The starting design is a 92-residue minibinder that rests its second and third helices against a bacterial mRNA interferase.

Target sequence: MMKENWVYCRGDIYCANLDPVVGSEQGGIRPVIVIQNDTGNKHAPTLIVATVTTRIHKKANMPTHFVIYDNPAFKEASVVQLEQIRTIDKSRIDNYLGKVTPREMVAIEKALSVSLAMEQLKKRPTKHKAKRTKE

Starting binder sequence: MSQKELKKEIAKVMKKLLSDKSDEINKKNIKDVYKLIILIEEYLNSFEEDEDTKLLFRISDAIKKQAKNGDVPFKKVKKLFREFVKNYEKRQ

Co-folded model of the target and the binder:
Amino acid sequence: MMKENWVYCRGDIYCANLDPVVGSEQGGIRPVIVIQNDTGNKHAPTLIVATVTTRIHKKANMPTHFVIYDNPAFKEASVVQLEQIRTIDKSRIDNYLGKVTPREMVAIEKALSVSLAMEQLKKRPTKHKAKRTKE
Amino acid sequence: MSQKELKKEIAKVMKKLLSDKSDEINKKNIKDVYKLIILIEEYLNSFEEDEDTKLLFRISDAIKKQAKNGDVPFKKVKKLFREFVKNYEKRQ
């Protein structure tokens, strides 16, 4: 299979080598979920991914986490960590493990929005008024 | 593209892949395999669930497992193509 021509899709789950890392960055060989839009997936040499861990105890209540209990790609309950997102070169990607469902992706997007403060965009007052012109 | 038009194009690519006697992904059919992945992804992301959604999800997953990992024989993936095409043609 030709690695540089593979079709990466948003919501795909891959095994990836995240090493080397620095400090508290999530490292190791582990599942990652592609959260990059498909235009970027097609054209960029990199992917934007969220990391996955099985350490669910103290992290299950964080608003930047989403727990997946029942997806065939995972052997046990797994936490998607939207505070541990990363841009990685496509060469870090190994096996395809599966895909999140559309409903799981919605939950992932909600957690990502918390992590990036994007939910606040709808609550911020705008100083710009819509202009009514005959132009 | 409408859901109906997209379903028609998916069936067309599946029929093309089925007409090839090869039970392997090769240099001649790989572009059609990638096209099919893209079409199914668009279907799954753009429209509300319908009667074909679960089967197309299974097909996309099976294609990727075969094409990326070698986990599923392409002959078994083609079996799923036949199931989809049969359902599609029955509704025409």

On the binder's helix 2, Tyr34, Ile37 and Ile38 gather around target Val7, while Glu41 reaches target Cys9 and Lys99. Helix 3, from Phe57 to Asn69, lies across the target's Trp6 and the strand carrying Tyr96 and Lys99. All structures and binding effects here are computed, not measured, and may be mistaken. Each variant is compared with the baseline, the best design up to that point.

The first variant puts valine in place of Lys64, a helix 3 residue that lies against target Trp6 and Tyr96 and forms a salt bridge with Asp12, close to the like charge of Lys99. With valine present, the target is predicted to be engaged far worse than by the baseline. No reliable pose emerges, but losing the charge that pairs with Asp12 is a plausible cause.

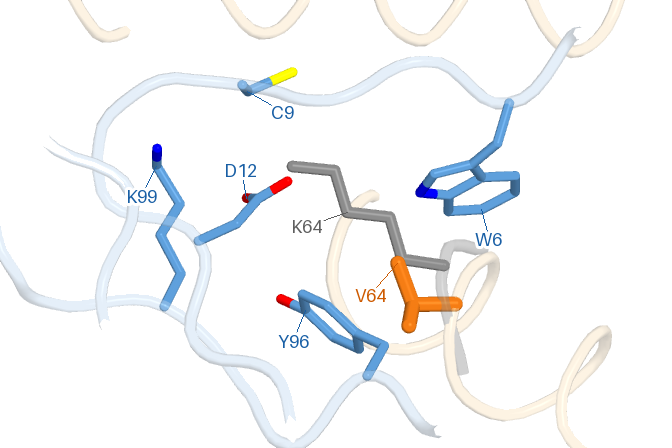
Valine (orange) in place of Lys64 (gray), overlaid on the baseline pose, with target Trp6, Asp12, Tyr96 and Lys99 in blue. Each close-up shows one of several predicted models, with close polar atoms joined by dashes; the text counts only contacts that most of the models share.

Serine in place of Lys64 offers a small polar group where lysine reaches target Asp12. This substitution strongly disfavors predicted binding, and again the binder cannot be placed with confidence. Polarity alone apparently cannot replace lysine's length and charge, and Lys64 stays.

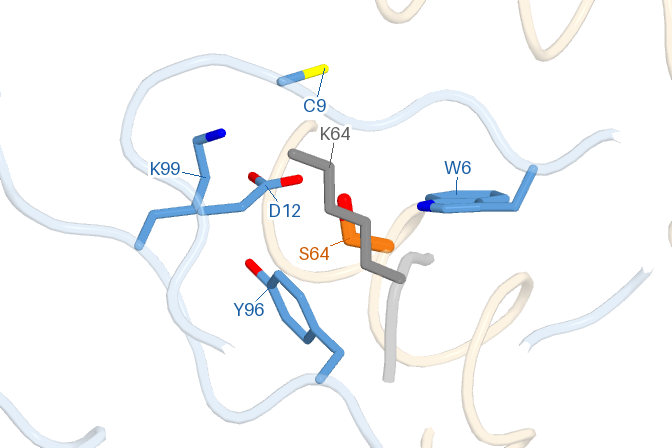
Serine in place of Lys64, with target Trp6, Asp12 and Tyr96.

Next come glycine in place of Ala67 and arginine in place of Lys68. Both original helix 3 residues touch target Trp6, and the lysine also meets Tyr96. Engineered into the baseline, the pair loosens predicted binding. Arg68 keeps the aromatic contacts and adds hydrogen bonds to target Tyr8 and the backbone of Ile93 and Asp94, while Gly67 only grazes the target. Glycine may cost packing and helix stability, though the two effects cannot be separated.

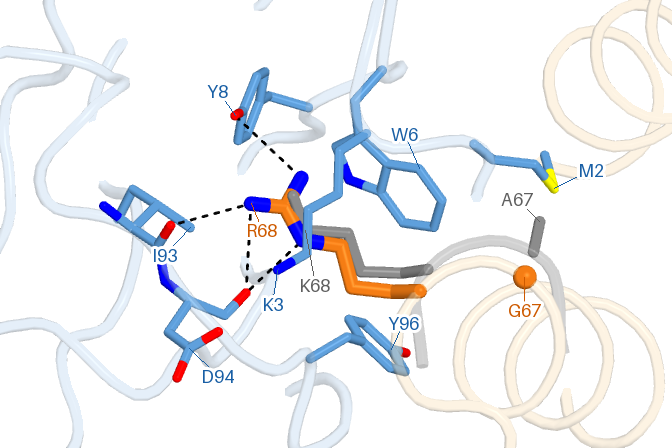
Glycine and arginine in place of Ala67 and Lys68, with target Trp6, Tyr8, Ile93, Asp94 and Tyr96.

Lysine in place of Tyr34, which covers target Asn5, Trp6 and Val7, comes with aspartate in place of Glu49, a loop residue with no steady partner. Together they appear to have little effect on computed binding. The pose is different, however: Lys34 makes no lasting contact, and Asp49 touches target Ile29 and hydrogen-bonds to its backbone. The new contacts may offset the lost ones. The starting design remains the baseline.

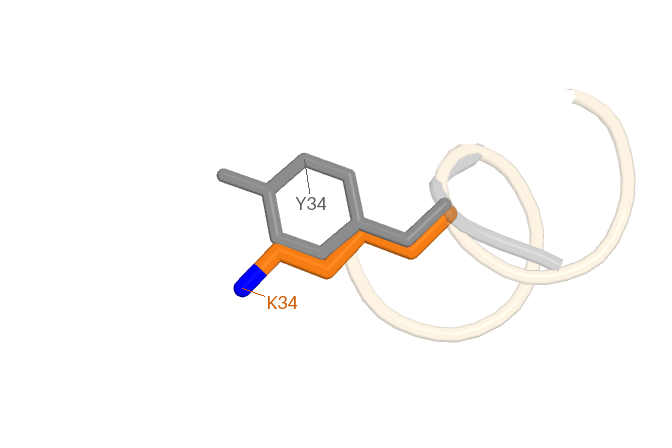
Lysine in place of Tyr34, with the baseline overlaid on the variant's pose and no target residue near enough to draw.

Aspartate in place of Glu41 shortens the helix 2 side chain that touches target Cys9 and pairs with Lys99. The prediction is that this improves binding. Asp41 keeps both interactions and sits near the like charge of target Asp38, so the contacts do not readily explain the gain. This variant becomes the baseline.

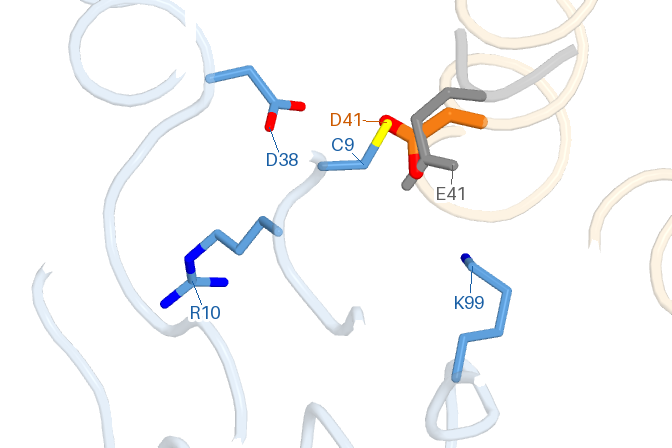
Aspartate in place of Glu41, with target Cys9, Asp38 and Lys99.

On helix 3, valine in place of Asp61 is combined with tyrosine in place of Lys68. The aspartate hydrogen-bonds to target Tyr96, and the lysine lies against Trp6 and Tyr96. With both substitutions present, the target is predicted to be engaged far better than by the baseline.

The pose shifts. Tyr68 nestles against target Met1, Trp6 and Tyr96 and hydrogen-bonds to the Val7 backbone, while Val61 brushes target Tyr96, Gly98 and Lys99. New hydrogen bonds join binder Asn45 to target Asp38, binder Lys64 to the target's Val7 backbone, and the backbones of binder Ala67 and target Met1. Binder Tyr34 leaves target Trp6, and Asp41 loses both its salt bridge and its like-charge neighbor. An aromatic ring plausibly suits this aromatic patch, but the credit belongs to the pair, and both are carried forward.

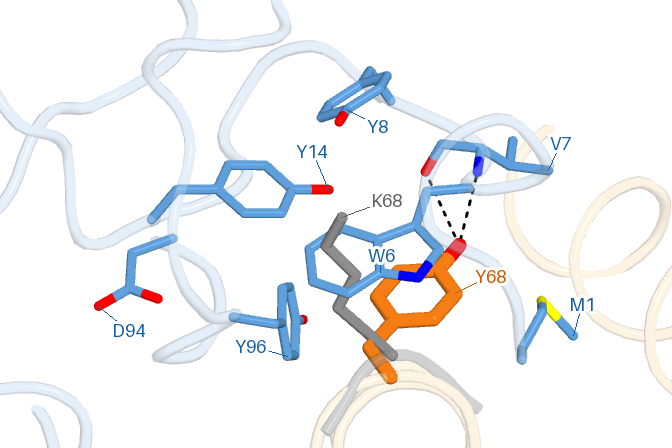
Tyrosine in place of Lys68, with target Met1, Trp6, Val7 and Tyr96.

Phenylalanine in place of Lys64 exchanges a residue that now contacts the target's Val7 backbone, Asp12 and Tyr96. It appears to impair modelled binding severely, leaving no trustworthy pose. Like valine and serine, the ring lacks a positive charge on a long tether, which is probably what this site needs.

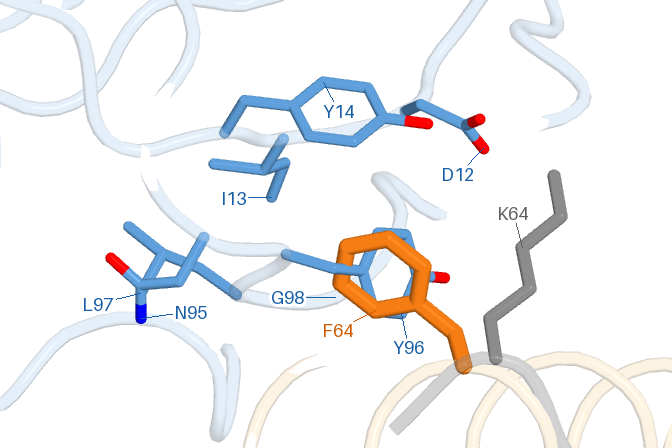
Phenylalanine in place of Lys64, overlaid on the baseline pose, with target Asp12, Tyr14 and Tyr96.

Alanine in place of Val61 trims a side chain in light contact with target Tyr96, Gly98 and Lys99. This is expected to impair binding greatly. Ala61 grazes only Tyr96, although binder Asp41 regains its salt bridge and Tyr34 bonds to the target's Asn5 backbone. Valine may fill space that helps seat the helix, but such light contacts hardly explain so large a loss.

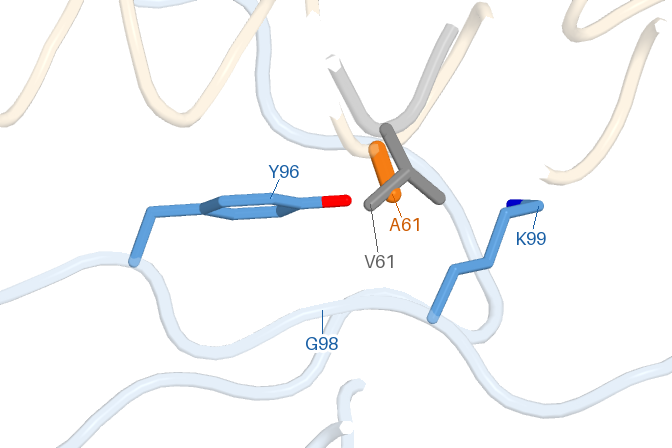
Alanine in place of Val61, with target Tyr96, Gly98 and Lys99.

Serine in place of Asn45, the helix 2 partner of target Asp38, is paired with aspartate in place of Val61, beside the target's Tyr96 strand. With these present, the target is predicted to be engaged less well than by the baseline. Ser45 has no stable contact, while Asp61 recovers its hydrogen bond to Tyr96. Either the lost Asp38 bond or the cost of shielding a carboxylate from water could be responsible.

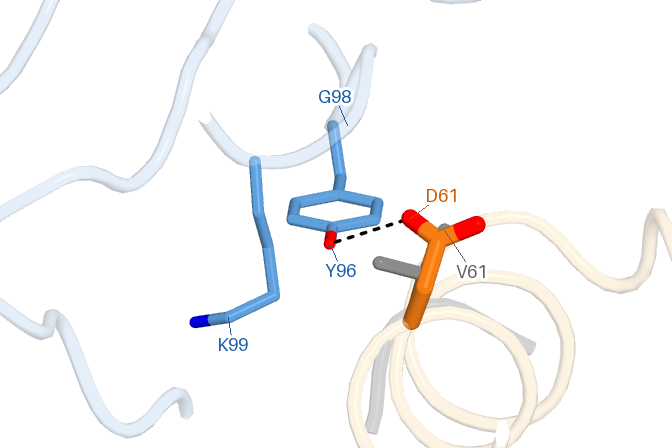
Aspartate in place of Val61, with target Tyr96, Gly98 and Lys99.

Serine in place of Ala67 and asparagine in place of Tyr68 alter two neighbors of target Met1, with the tyrosine also contacting Trp6, Val7 and Tyr96. These substitutions strongly disfavor predicted binding. In a shifted pose, both new residues touch target Trp6, and Asn68 meets Tyr96 and bonds to Asn95. Neither holds Met1, and binder Asn69 lets go of Tyr96, losses that likely outweigh the new bond.

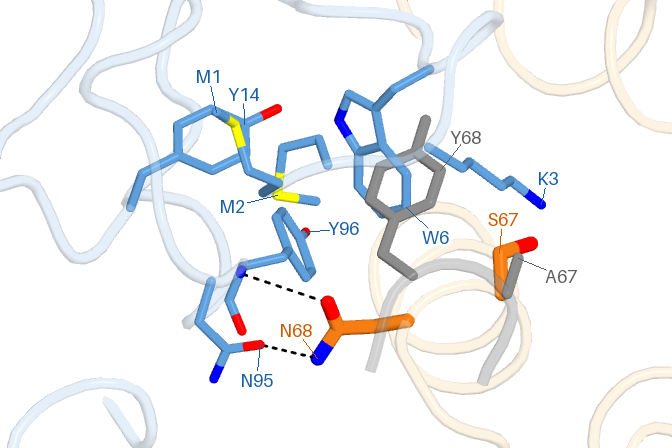
Serine and asparagine in place of Ala67 and Tyr68, with target Met1, Trp6, Asn95 and Tyr96.

Lysine in place of Tyr34 returns on its own, now that the tyrosine rests on target Met1. Engineered into this baseline, it loosens predicted binding. Lys34 meets target Met2 instead, binder Tyr68 loses Met1, and the bond from Asn45 to target Asp38 disappears. The ring may help hold Met1 in position, a role it did not have when lysine was tried earlier.

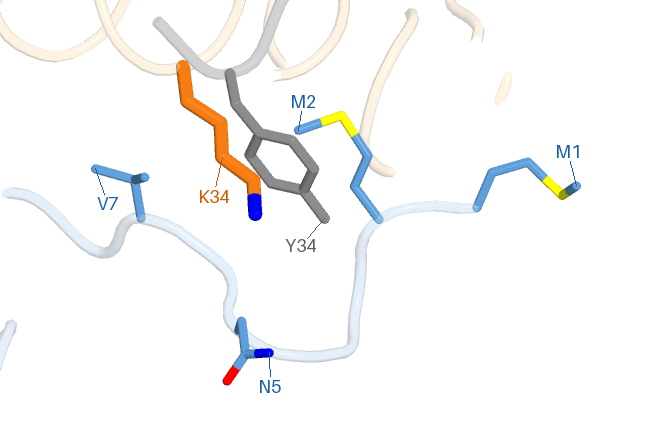
Lysine in place of Tyr34, with target Met1, Met2, Asn5 and Val7.

Leucine in place of Tyr34 offers a branched hydrocarbon where the ring meets target Met1. It appears to impair computed binding sharply. The pose shifts, Leu34 only skims target Met2 and Val7, and Met1 loses its bond to binder Ala67 and its contact with Tyr68. Hydrophobicity alone seems insufficient, so tyrosine's shape or reach may matter.

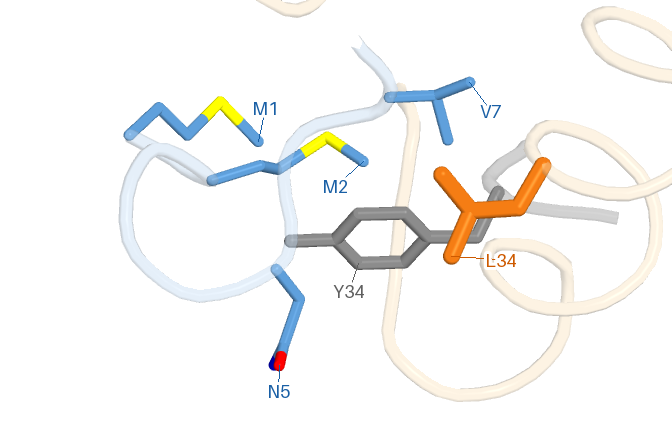
Leucine in place of Tyr34, with target Met1, Met2 and Val7.

Methionine in place of Val61 lengthens the side chain that brushes target Tyr96, Gly98 and Lys99. This is expected to impair binding. Met61 settles against Gly98, and binder Asp41 and Leu44 pick up target Lys99, so lack of contact is not the evident problem. Taken with alanine, the result suggests a preference for valine's compact, branched shape.

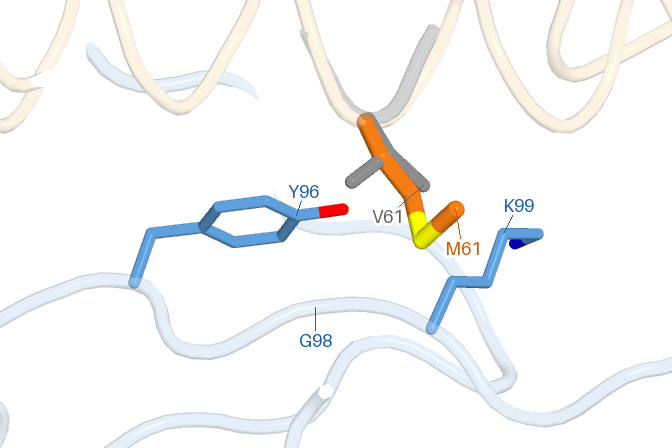
Methionine in place of Val61, with target Tyr96, Gly98 and Lys99.

Leucine in place of Asn69 changes a helix 3 residue that touches target Tyr96 and hydrogen-bonds to its backbone. With leucine present, the modelled binder engages the target far worse than the baseline does. Leu69 still touches Tyr96, but the hydrogen bond is gone, and the shifted pose also loses bonds to target Met1 and Asp38. A new salt bridge from binder Glu49 to target Arg103 does not compensate. The amide probably keeps the helix aligned.

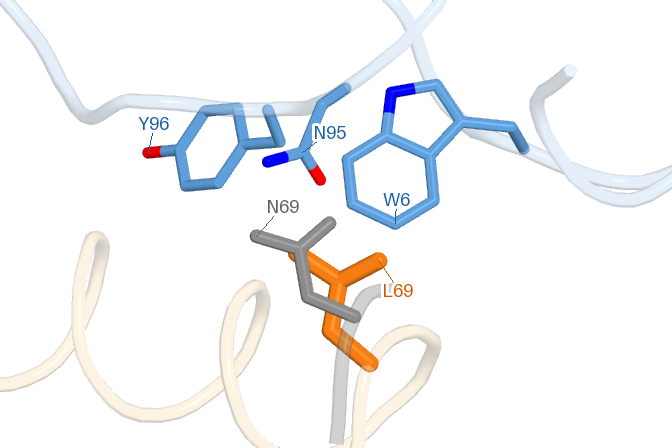
Leucine in place of Asn69, with target Trp6, Asn95 and Tyr96.

Isoleucine in place of Asp41, which touches target Cys9, accompanies leucine in place of Phe57, which spans target Lys99, Val100 and Thr101. Built into the baseline, the pair greatly loosens predicted binding. Ile41 contacts Cys9 and Lys99, but Leu57 misses Val100, and binder Ile38 leaves target Val7. Losing the broad ring or the acidic group could each contribute.

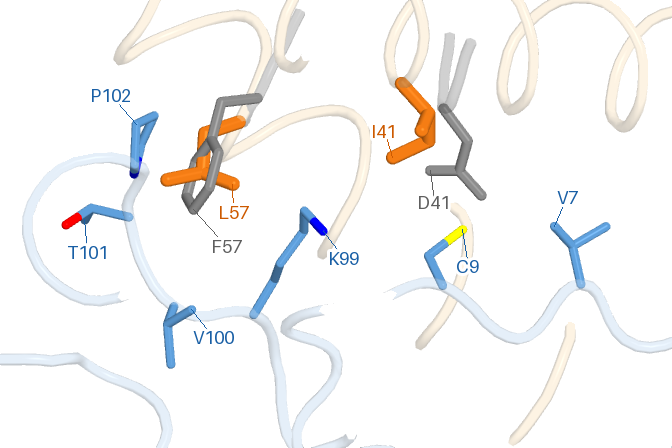
Isoleucine and leucine in place of Asp41 and Phe57, with target Cys9, Lys99, Val100 and Thr101.

Methionine in place of Val61, near target Gly98, is now joined by histidine in place of Tyr68, which contacts target Met1, Trp6, Val7 and Tyr96. The combination disfavors predicted binding. Met61 again lies on Gly98. His68 keeps Trp6 and the Val7 backbone bond and adds a bond to target Tyr14, but loses Met1 and Tyr96. Because methionine alone is also unfavorable, histidine's share is unclear.

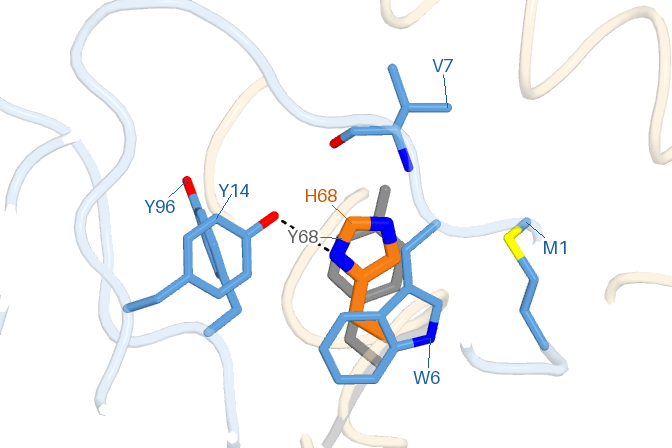
Histidine in place of Tyr68, with target Met1, Trp6, Val7, Tyr14 and Tyr96.

Arginine in place of Ala67, whose backbone bonds to target Met1, is combined with histidine in place of Tyr68, another Met1 contact. The pair appears to impair modelled binding severely. Arg67 lies on target Trp6, while His68 touches Trp6, Asn95 and Tyr96 and bonds to the backbone of Asp94 and Tyr96. Neither retains Met1. Arginine may be too bulky here, though it is never tested alone.

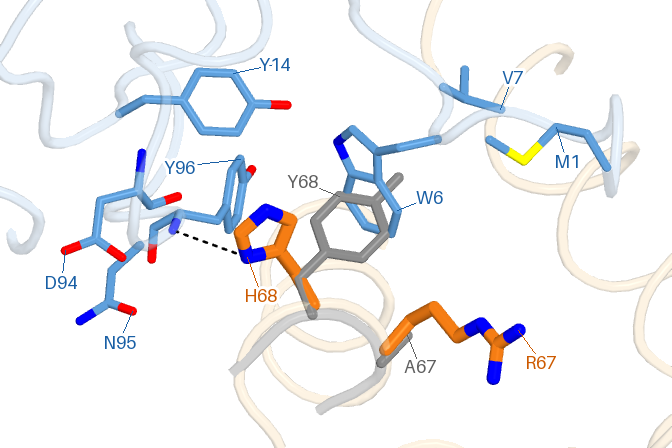
Arginine and histidine in place of Ala67 and Tyr68, with target Met1, Trp6, Asp94 and Tyr96.

Phenylalanine in place of Asn69 puts a ring where the amide bonds to the target's Tyr96 backbone. This is expected to impair binding greatly. Phe69 rests on target Asn95 instead, and binder Ala67 and Tyr68 each lose an interaction with target Met1. As with leucine, nonpolar contact seems a poor replacement for the hydrogen bond.

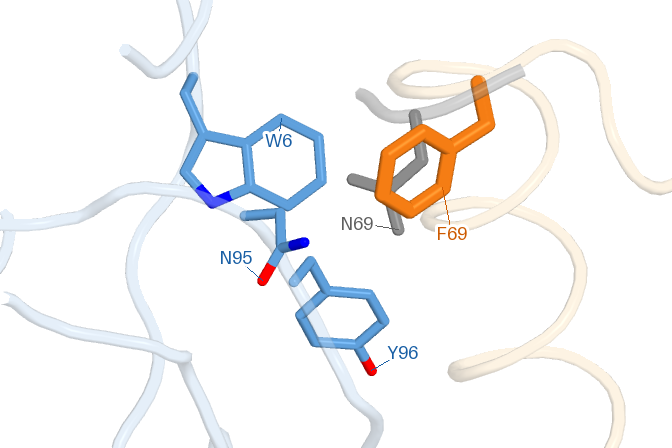
Phenylalanine in place of Asn69, with target Trp6, Asn95 and Tyr96.

The best design overall carries aspartate in place of Glu41, valine in place of Asp61 and tyrosine in place of Lys68, and is predicted to bind far better than the starting design.

Final binder sequence: MSQKELKKEIAKVMKKLLSDKSDEINKKNIKDVYKLIILIDEYLNSFEEDEDTKLLFRISVAIKKQAYNGDVPFKKVKKLFREFVKNYEKRQ

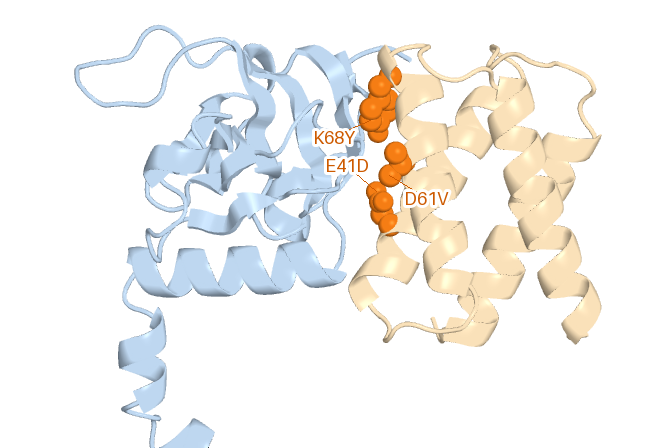
The final complex, with the target pale blue, the binder pale orange, and binder Asp41, Val61 and Tyr68 as orange spheres.

Against this target, the predictions favor a helix 3 that combines precise polar contacts with aromatic packing. Binder position 64 calls for lysine, reaching target Asp12 and the Val7 backbone, and position 69 for asparagine, bonding to the target's Tyr96 backbone. Binder Tyr68 lies against target Trp6 and Tyr96 and joins Tyr34 and the small Ala67 around target Met1. Position 61 favors valine over smaller or longer side chains, and position 41 favors aspartate over glutamate. Binder Asn45 and Phe57 look worth keeping, although they, like positions 67 and 68, are only varied in pairs.

The predictions argue against removing the charge at 64, making 69 hydrophobic, or disturbing the cluster around target Met1. They also give little reason to chase a salt bridge to target Lys99, which appears in many variants predicted to bind more weakly and is absent from the best design.